# Reading a minibinder's interface with the eIF-4F 25 kDa subunit

Target, the eIF-4F 25 kDa subunit: MYIDCFDYGCRGYRIFSSVEQFWAYYCHLTRPSDLTTHSDIHIFRDGIKPMWEDPANKNGGKWIVRFRKGLASRCWENLLLAMVGEQFMVGEEICGAVISVRFQEDIISVWNRTAQDSYTTTRIRDTLRRVLGVPHNTVMEYKTHNESLKIFIQLFHYSFCVIV

Starting design, an 89-residue minibinder: SNVSKAARIFRRILSILARFAQDSPRLQYLIRKFLDKVDELEEAGELSPKLEKEMQDIANEIVKELKKSPTLFDPYFHDELEKLLKEVQ

Predicted structure:
């Protein structure tokens, strides 16, 4: 498991192999609540890149939860503890998690390998709701990793068709 | 004109991408290259088969580079693309 912190124009990378190493490193990180706007922290299984081209992500997707400013840092730490403690109980389906710090909100995402496995994605959602400690009516969205790419391609196609 | 409408949409797509791809010199290069073709399109007033192929080739290179980029997964990138798609349809 590793942490990859992407702060605007800057990137940190660290691999760790034990709970003790993780917490030793994490205690020195800037907490999400202290990051500047448009910063991302990635925590992924060793060998998985947070990119579409990685084989682990090709058929995958993510659960997305949005937070008002000030609420996400504790939830993020609870999620990290649950991931290190293997609490999701879905085998190797968890690829990693991302917290995205934005101007008016923070966004936590959890990625899994198989978007079409509704049993697995439902189990991840239910565990994530419990781990984050959010109200049961909190909106949780699932998106496949392919959706943005499909929209991007559709926009180009539409633009060419306008000319005809 | 239809060319002007298409050029505006192309520029909006590429403006979104440029905003989210600031850490990718390859994407910034491809964006500039495509925008030069949009300028050429507007000057010509029509989409020749040659220009269309050139623009499609650059768009395909952009897609290839997006597949290697964390930009694709930025939730605001997705939101901006969705918003633009709904606006133009």
């Amino acid at each position: 498991m590793y942490i990859d912190c992407f702060d605007y124009g800057c990137r940190g990378y660290r691999i760790f192999s034990s709970v003790e190493q993780f917490w030793a490193y994490y205690c020195h990180l800037t907490r999400p609540s202290d990051l500047t706007t448009h910063s991302d922290i990635h925590i992924f299984r060793d060998g998985i890149k947070p990119m579409w081209e990685d084989p682990a992500n090709k058929n995958g997707g993510k659960w997305i939860v949005r937070f008002r400013k000030g609420l996400a840092s504790r939830c993020w730490e609870n999620l990290l503890l649950a991931m290190v403690g293997e609490q999701f109980m879905v085998g190797e389906e968890i690829c990693g998690a991302v917290i995205s710090v934005r101007f008016q909100e923070d966004i936590i995402s959890v990625w899994n390998r198989t978007a079409q496995d509704s049993y697995t994605t439902t189990r991840i959602r239910d565990t994530l709701r419990r781990v984050l400690g959010v109200p049961h009516n909190t909106v949780m969205e699932y998106k496949t990793h392919n959706e943005s790419l499909k929209i991007f391609i559709q926009l180009f196609h539409y633009s060419f068709c306008v000319i005809v | 004109s239809n060319v002007s409408k298409a050029a505006r949409i192309f520029r909006r797509i590429l403006s979104i991408l440029a905003r989210f791809a600031q850490d990718s010199p390859r994407l910034q290069y491809l964006i500039r290259k495509f925008l030069d073709k949009v300028d050429e399109l507007e000057e010509a007033g029509e989409l020749s088969p040659k220009l269309e192929k050139e623009m499609q080739d650059i768009a395909n290179e952009i897609v290839k580079e997006l597949k290697k980029s964390p930009t694709l997964f930025d939730p605001y990138f997705h939101d901006e693309l969705e918003k633009l798609l709904k606006e133009v349809q």

The binder's four helices gather around a target helix rich in hydrophobic residues, including F152, L155, F156, F160 and I163. Nearby, the loop between binder helices 3 and 4 meets target M51, W52, W111 and H145, while the start of helix 4 faces target R66, R102, E105 and I107.

All structures and binding effects here come from computation, not from experiments. Each candidate makes one substitution in the reference, meaning the best design so far, and is compared with it.

## The loop after helix 3, and helix 1

Q: What does S69T do in the binder loop following helix 3?

A: Predicted affinity stays about level, so the starting design remains the reference. Binder S69 has no steady partner, and threonine, with its extra methyl group, only grazes target M51. Elsewhere, binder H78 stops packing against target S148.

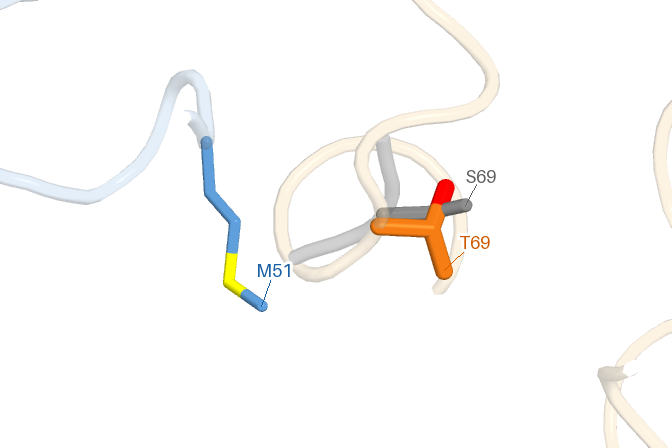
S69T beside target M51, with the old side chain in gray, the new one in orange and the target in blue. Each close-up shows one of several predicted models, with close polar atoms joined by dashes; some don't hold up in repeat predictions, and the text doesn't count them.

Q: How does A6R, which puts a long, charged side chain in helix 1, fare?

A: It is computed to be neutral and is not kept. Alanine rests against target V162 and I163, whereas arginine keeps the V162 contact and hydrogen-bonds to the backbone of target S159 and V162. Binder L41 and L47 lose target I163, while binder F34 and P75 pick up target F160 and S100, respectively. These gains and losses may cancel.

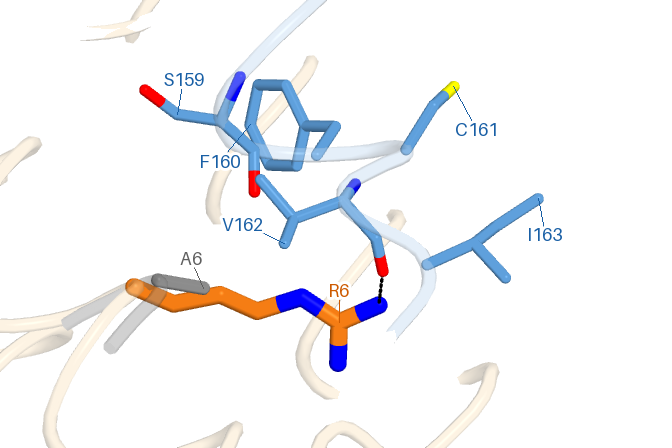
A6R with target residues S159 through I163.

Q: Does L14I, further along helix 1, change the prediction?

A: The candidate is predicted to bind about as well, and leucine stays. Binder L14 lies against target F156. Isoleucine, which branches closer to the backbone, hardly reaches that ring, and binder L17 loses contact with target F152. The exact fit here seems to matter little.

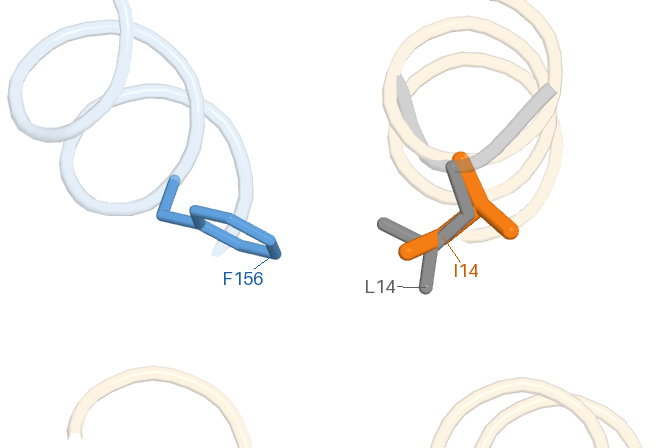
L14I next to target F156.

## The far end of helix 4

Q: What happens when L85V shortens a side chain near the binder's C-terminus?

A: The modelled interaction is essentially unchanged, as is the reference. Leucine spans target I151, Q154 and L155, while valine reaches only L155. The wider reach of leucine appears dispensable.

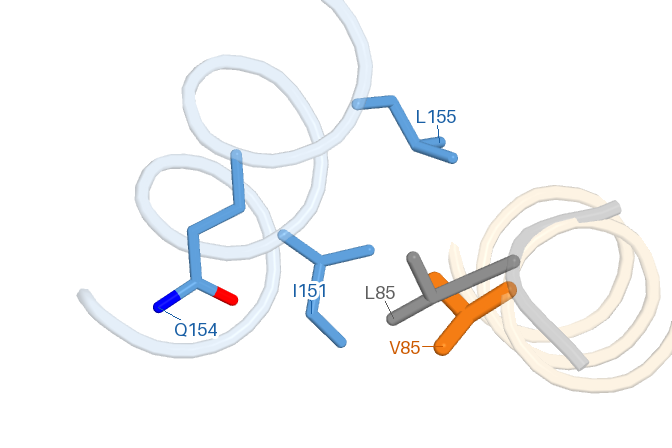
L85V with target I151, Q154 and L155.

Q: And L84Q, which makes the neighboring position polar?

A: Predicted affinity holds steady, and the substitution is set aside. Glutamine leans on target L155 as leucine does, plausibly through the methylene groups below its amide. Binder F20 loses its contact with target H38 at no evident cost.

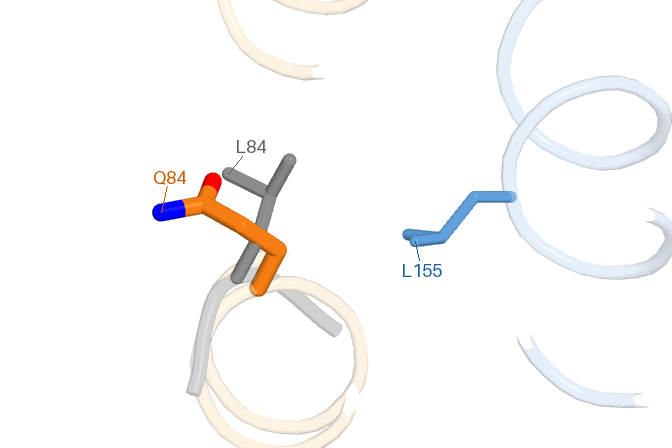
L84Q beside target L155.

## The loop after helix 1

Q: What comes of removing a negative charge from this loop with D23V?

A: The substitution is computed to be neutral, so aspartate remains. Both side chains sit against target F6, and binder P75 gains a contact with target S100. Valine might seem the more natural partner for an aromatic ring, but that brings no clear predicted benefit here.

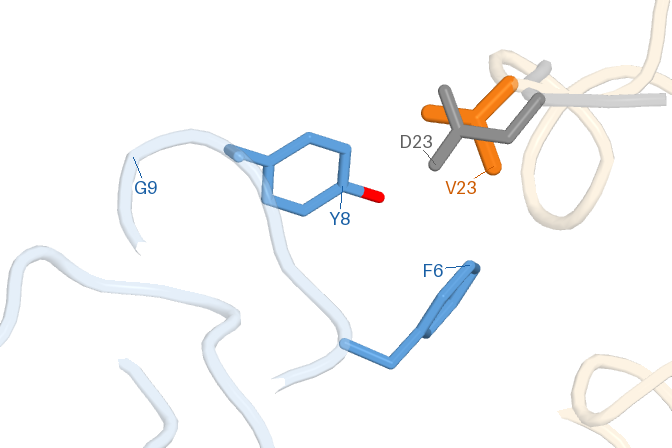
D23V with target F6, Y8 and G9.

Q: How does the design respond to an aromatic ring next door, through Q22Y?

A: It is predicted to bind much like the reference, which stays in place. Binder Q22 hydrogen-bonds to target Y8. Tyrosine instead packs against target F6 and hydrogen-bonds to target H38, which loses its contact with binder F20. This looks like an exchange of similarly useful interactions.

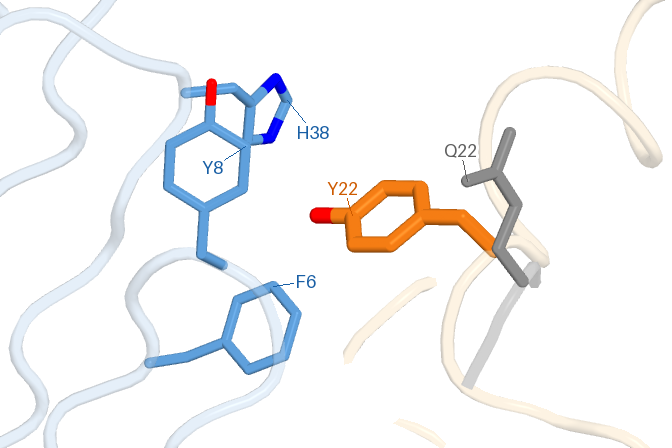
Q22Y with target F6, Y8 and H38.

## Helix 3 and the loop that follows

Q: What is the effect of enlarging a helix 3 side chain with V63F?

A: The modelled interaction stays about as strong, and valine is retained. Phenylalanine keeps valine's contacts with target F152 and I153 and adds F156. Elsewhere, binder N2 and F20 lose packing contacts, and binder D74 is no longer near the like-charged target D40. Touching more of the target's hydrophobic helix does not automatically raise predicted affinity.

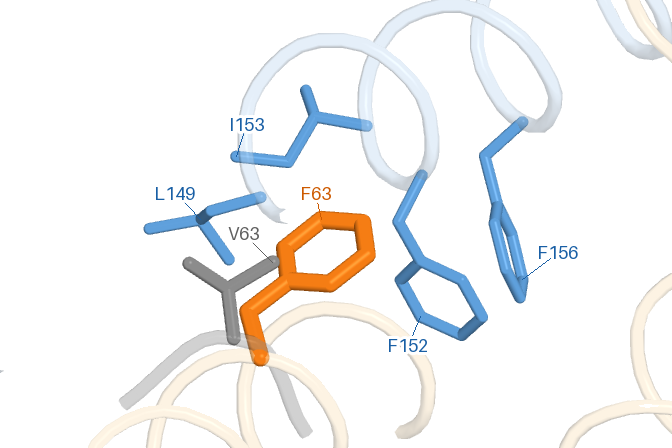
V63F among target L149, F152, I153 and F156.

Q: What does L72Q, an amide in place of a hydrocarbon, do in the loop before helix 4?

A: Predicted affinity falls, and the candidate is dropped. Binder L72 nestles against target W52, S148 and L149. Glutamine keeps only the W52 packing, although a backbone hydrogen bond forms with S148. Binder K67 also loses its backbone-to-backbone hydrogen bonds with target W52 and E53.

New contacts from binder L66 to target L149 and from binder F77 to target S148 apparently do not compensate. A reasonable inference is that leucine both covers a hydrophobic patch and holds the nearby binder backbone in position to pair with the target.

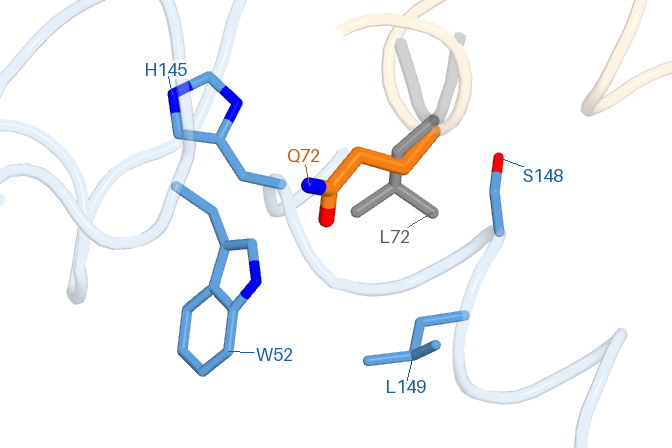
L72Q with target W52, H145, S148 and L149.

## Helix 1 and its adjoining loop

Q: What if Q22G removes a loop side chain altogether?

A: The substitution is computed to be neutral and is not carried forward. The hydrogen bond to target Y8 disappears, and glycine finds no lasting partner. Since glutamine, tyrosine and glycine all fare alike, binder position 22 probably contributes little.

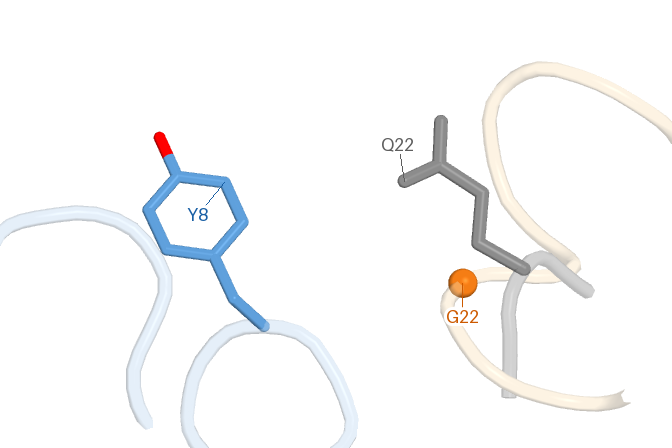
Q22G near target Y8.

Q: How does A6G, within helix 1, compare with the reference?

A: It is predicted to bind about equally well, so alanine stays. Packing against target V162 and I163 dwindles to light contact with them and with S159. Binder I9 gains target S159, while binder L14 and L41 lose target F156 and I163, respectively. Glycine generally destabilizes helices, yet the prediction accepts it here as readily as arginine.

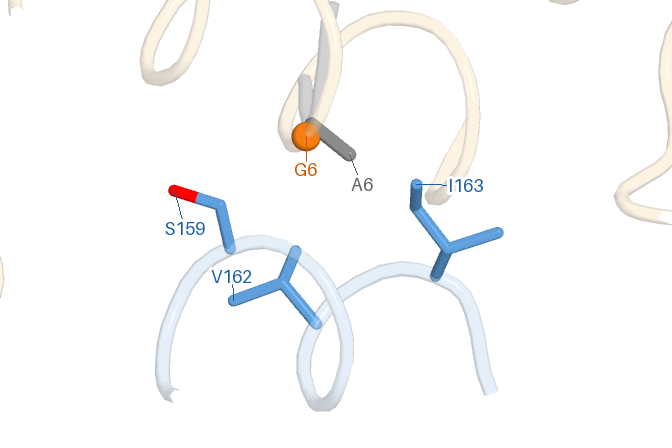
A6G with target S159, V162 and I163.

Q: What follows from trimming the middle of helix 1 with I13A?

A: Predicted affinity hardly moves, and isoleucine is retained. Binder I13 presses against target F152, L155 and F156, all of which alanine merely brushes. Among other shifts, binder L81 loses target L155. The contacts do not explain why so much packing can go without a penalty.

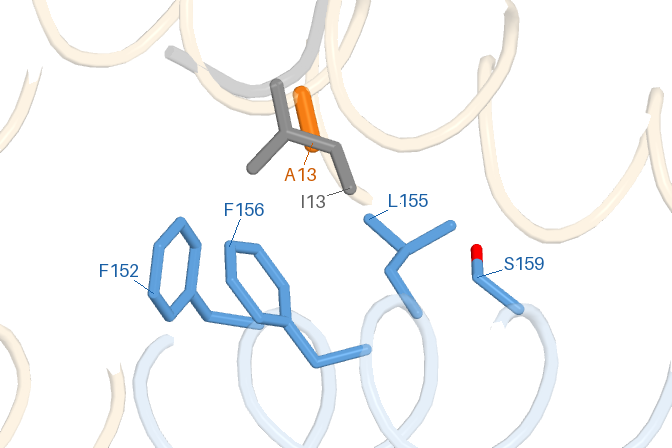
I13A facing target F152, L155, F156 and S159.

## From the end of helix 3 through helix 4

Q: What does F73M, a flexible chain in place of a ring, do in the loop before helix 4?

A: The modelled interaction gets stronger, and this candidate becomes the reference. Methionine touches the same target residues as phenylalanine, namely M51, W52, W111 and H145, and keeps the backbone hydrogen bond to target K62. The contacts alone therefore do not account for the gain. One possibility is that methionine, still hydrophobic but able to bend, settles among these bulky side chains more comfortably than a rigid ring.

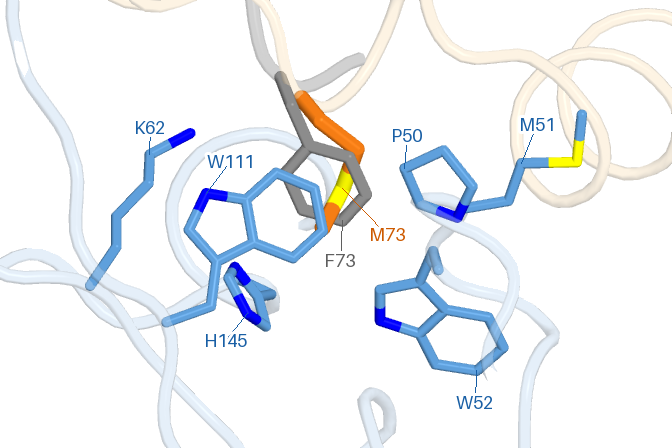
F73M among target P50, M51, W52, K62, W111 and H145.

Q: With binder M73 in place, how does K68R at the end of helix 3 fare?

A: It is computed to be neutral, leaving the F73M design as the reference. Lysine and arginine are both long and positively charged, and both lie against target E53. Neither forms a salt bridge with it in the model, so arginine seems to offer nothing new.

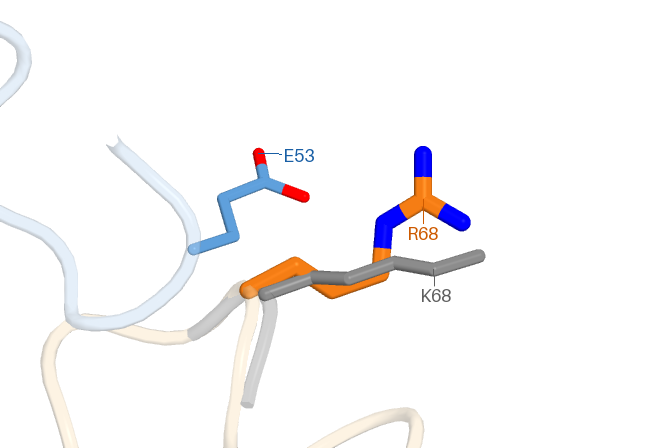
K68R beside target E53.

Q: What about L85Q, a polar substitution near the end of helix 4?

A: Predicted affinity is about the same, and leucine stays. Glutamine keeps the contact with target I151, trades packing against Q154 for a hydrogen bond and lets go of L155. Together with the valine candidate, this suggests that binder position 85 tolerates changes in both size and polarity.

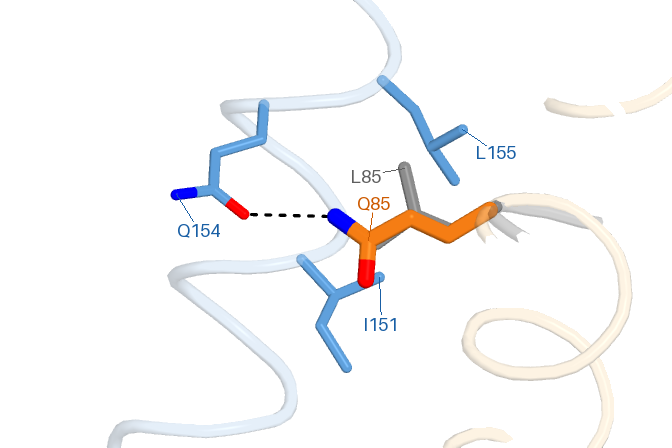
L85Q with target I151, Q154 and L155.

Q: What happens when Y76F removes a hydroxyl group near the start of helix 4?

A: The candidate is predicted to bind better and becomes the reference. Binder Y76 packs against target R102, E105 and I107 and hydrogen-bonds to E105. Phenylalanine gives up that bond, keeps the packing and adds target S100.

The gain comes even though binder D79 now sits near the like-charged target E105, and binder H78 and L81 lose packing with target S148 and I151, respectively. Perhaps the ring seats better without its hydroxyl, or the hydrogen bond does not repay the cost of taking polar groups out of water.

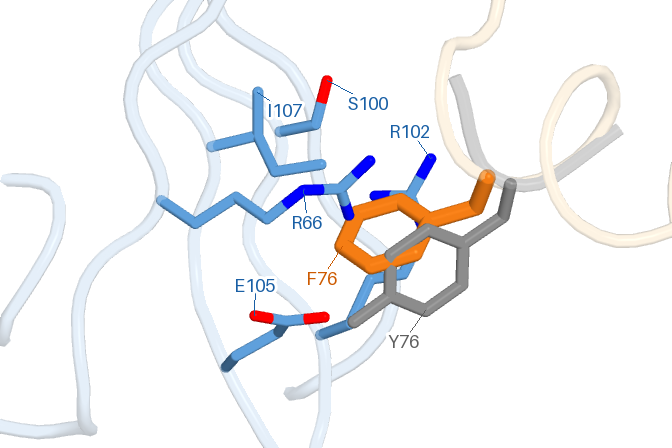
Y76F with target R66, S100, R102, E105 and I107.

## The interface as a whole

The best design overall carries F73M and Y76F and is predicted to bind better than the start, with a confidently modelled interface.

Its sequence: SNVSKAARIFRRILSILARFAQDSPRLQYLIRKFLDKVDELEEAGELSPKLEKEMQDIANEIVKELKKSPTLMDPFFHDELEKLLKEVQ

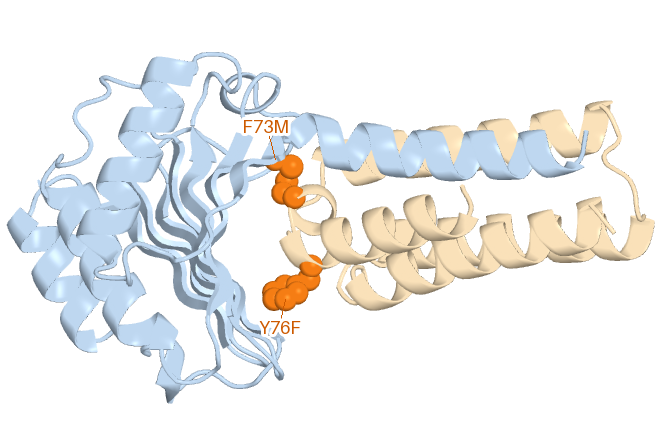
The final complex, with the target in pale blue, the binder in pale orange and the side chains changed by F73M and Y76F as orange spheres.

The predictions favor well-fitted nonpolar side chains where the binder's loop leads into helix 4. They prefer leucine to glutamine at binder position 72, against target W52 and L149. They prefer methionine to phenylalanine at 73, among target M51, W52, W111 and H145, and phenylalanine to tyrosine at 76, beside target S100 and I107.

The modelled interface also rests on a broad hydrophobic surface, where binder F10, F34, M55, I62, L66, F77 and L81 surround target F152, L155, F156 and F160. Acidic side chains complement the target's positive charges: binder D74 pairs with target R102, binder D79 with target R66 and K143, and binder E82 with target K143. No candidate varies these positions, so their importance is inferred from contacts alone.

Binder positions 6, 13, 14, 22, 23, 63, 68, 69, 84 and 85 accept the substitutions tried, one at a time, with little predicted effect. The main things to avoid are a polar side chain like glutamine at 72 and, probably, disturbing the backbone pairing of binder K67 with the target loop around W52 and E53.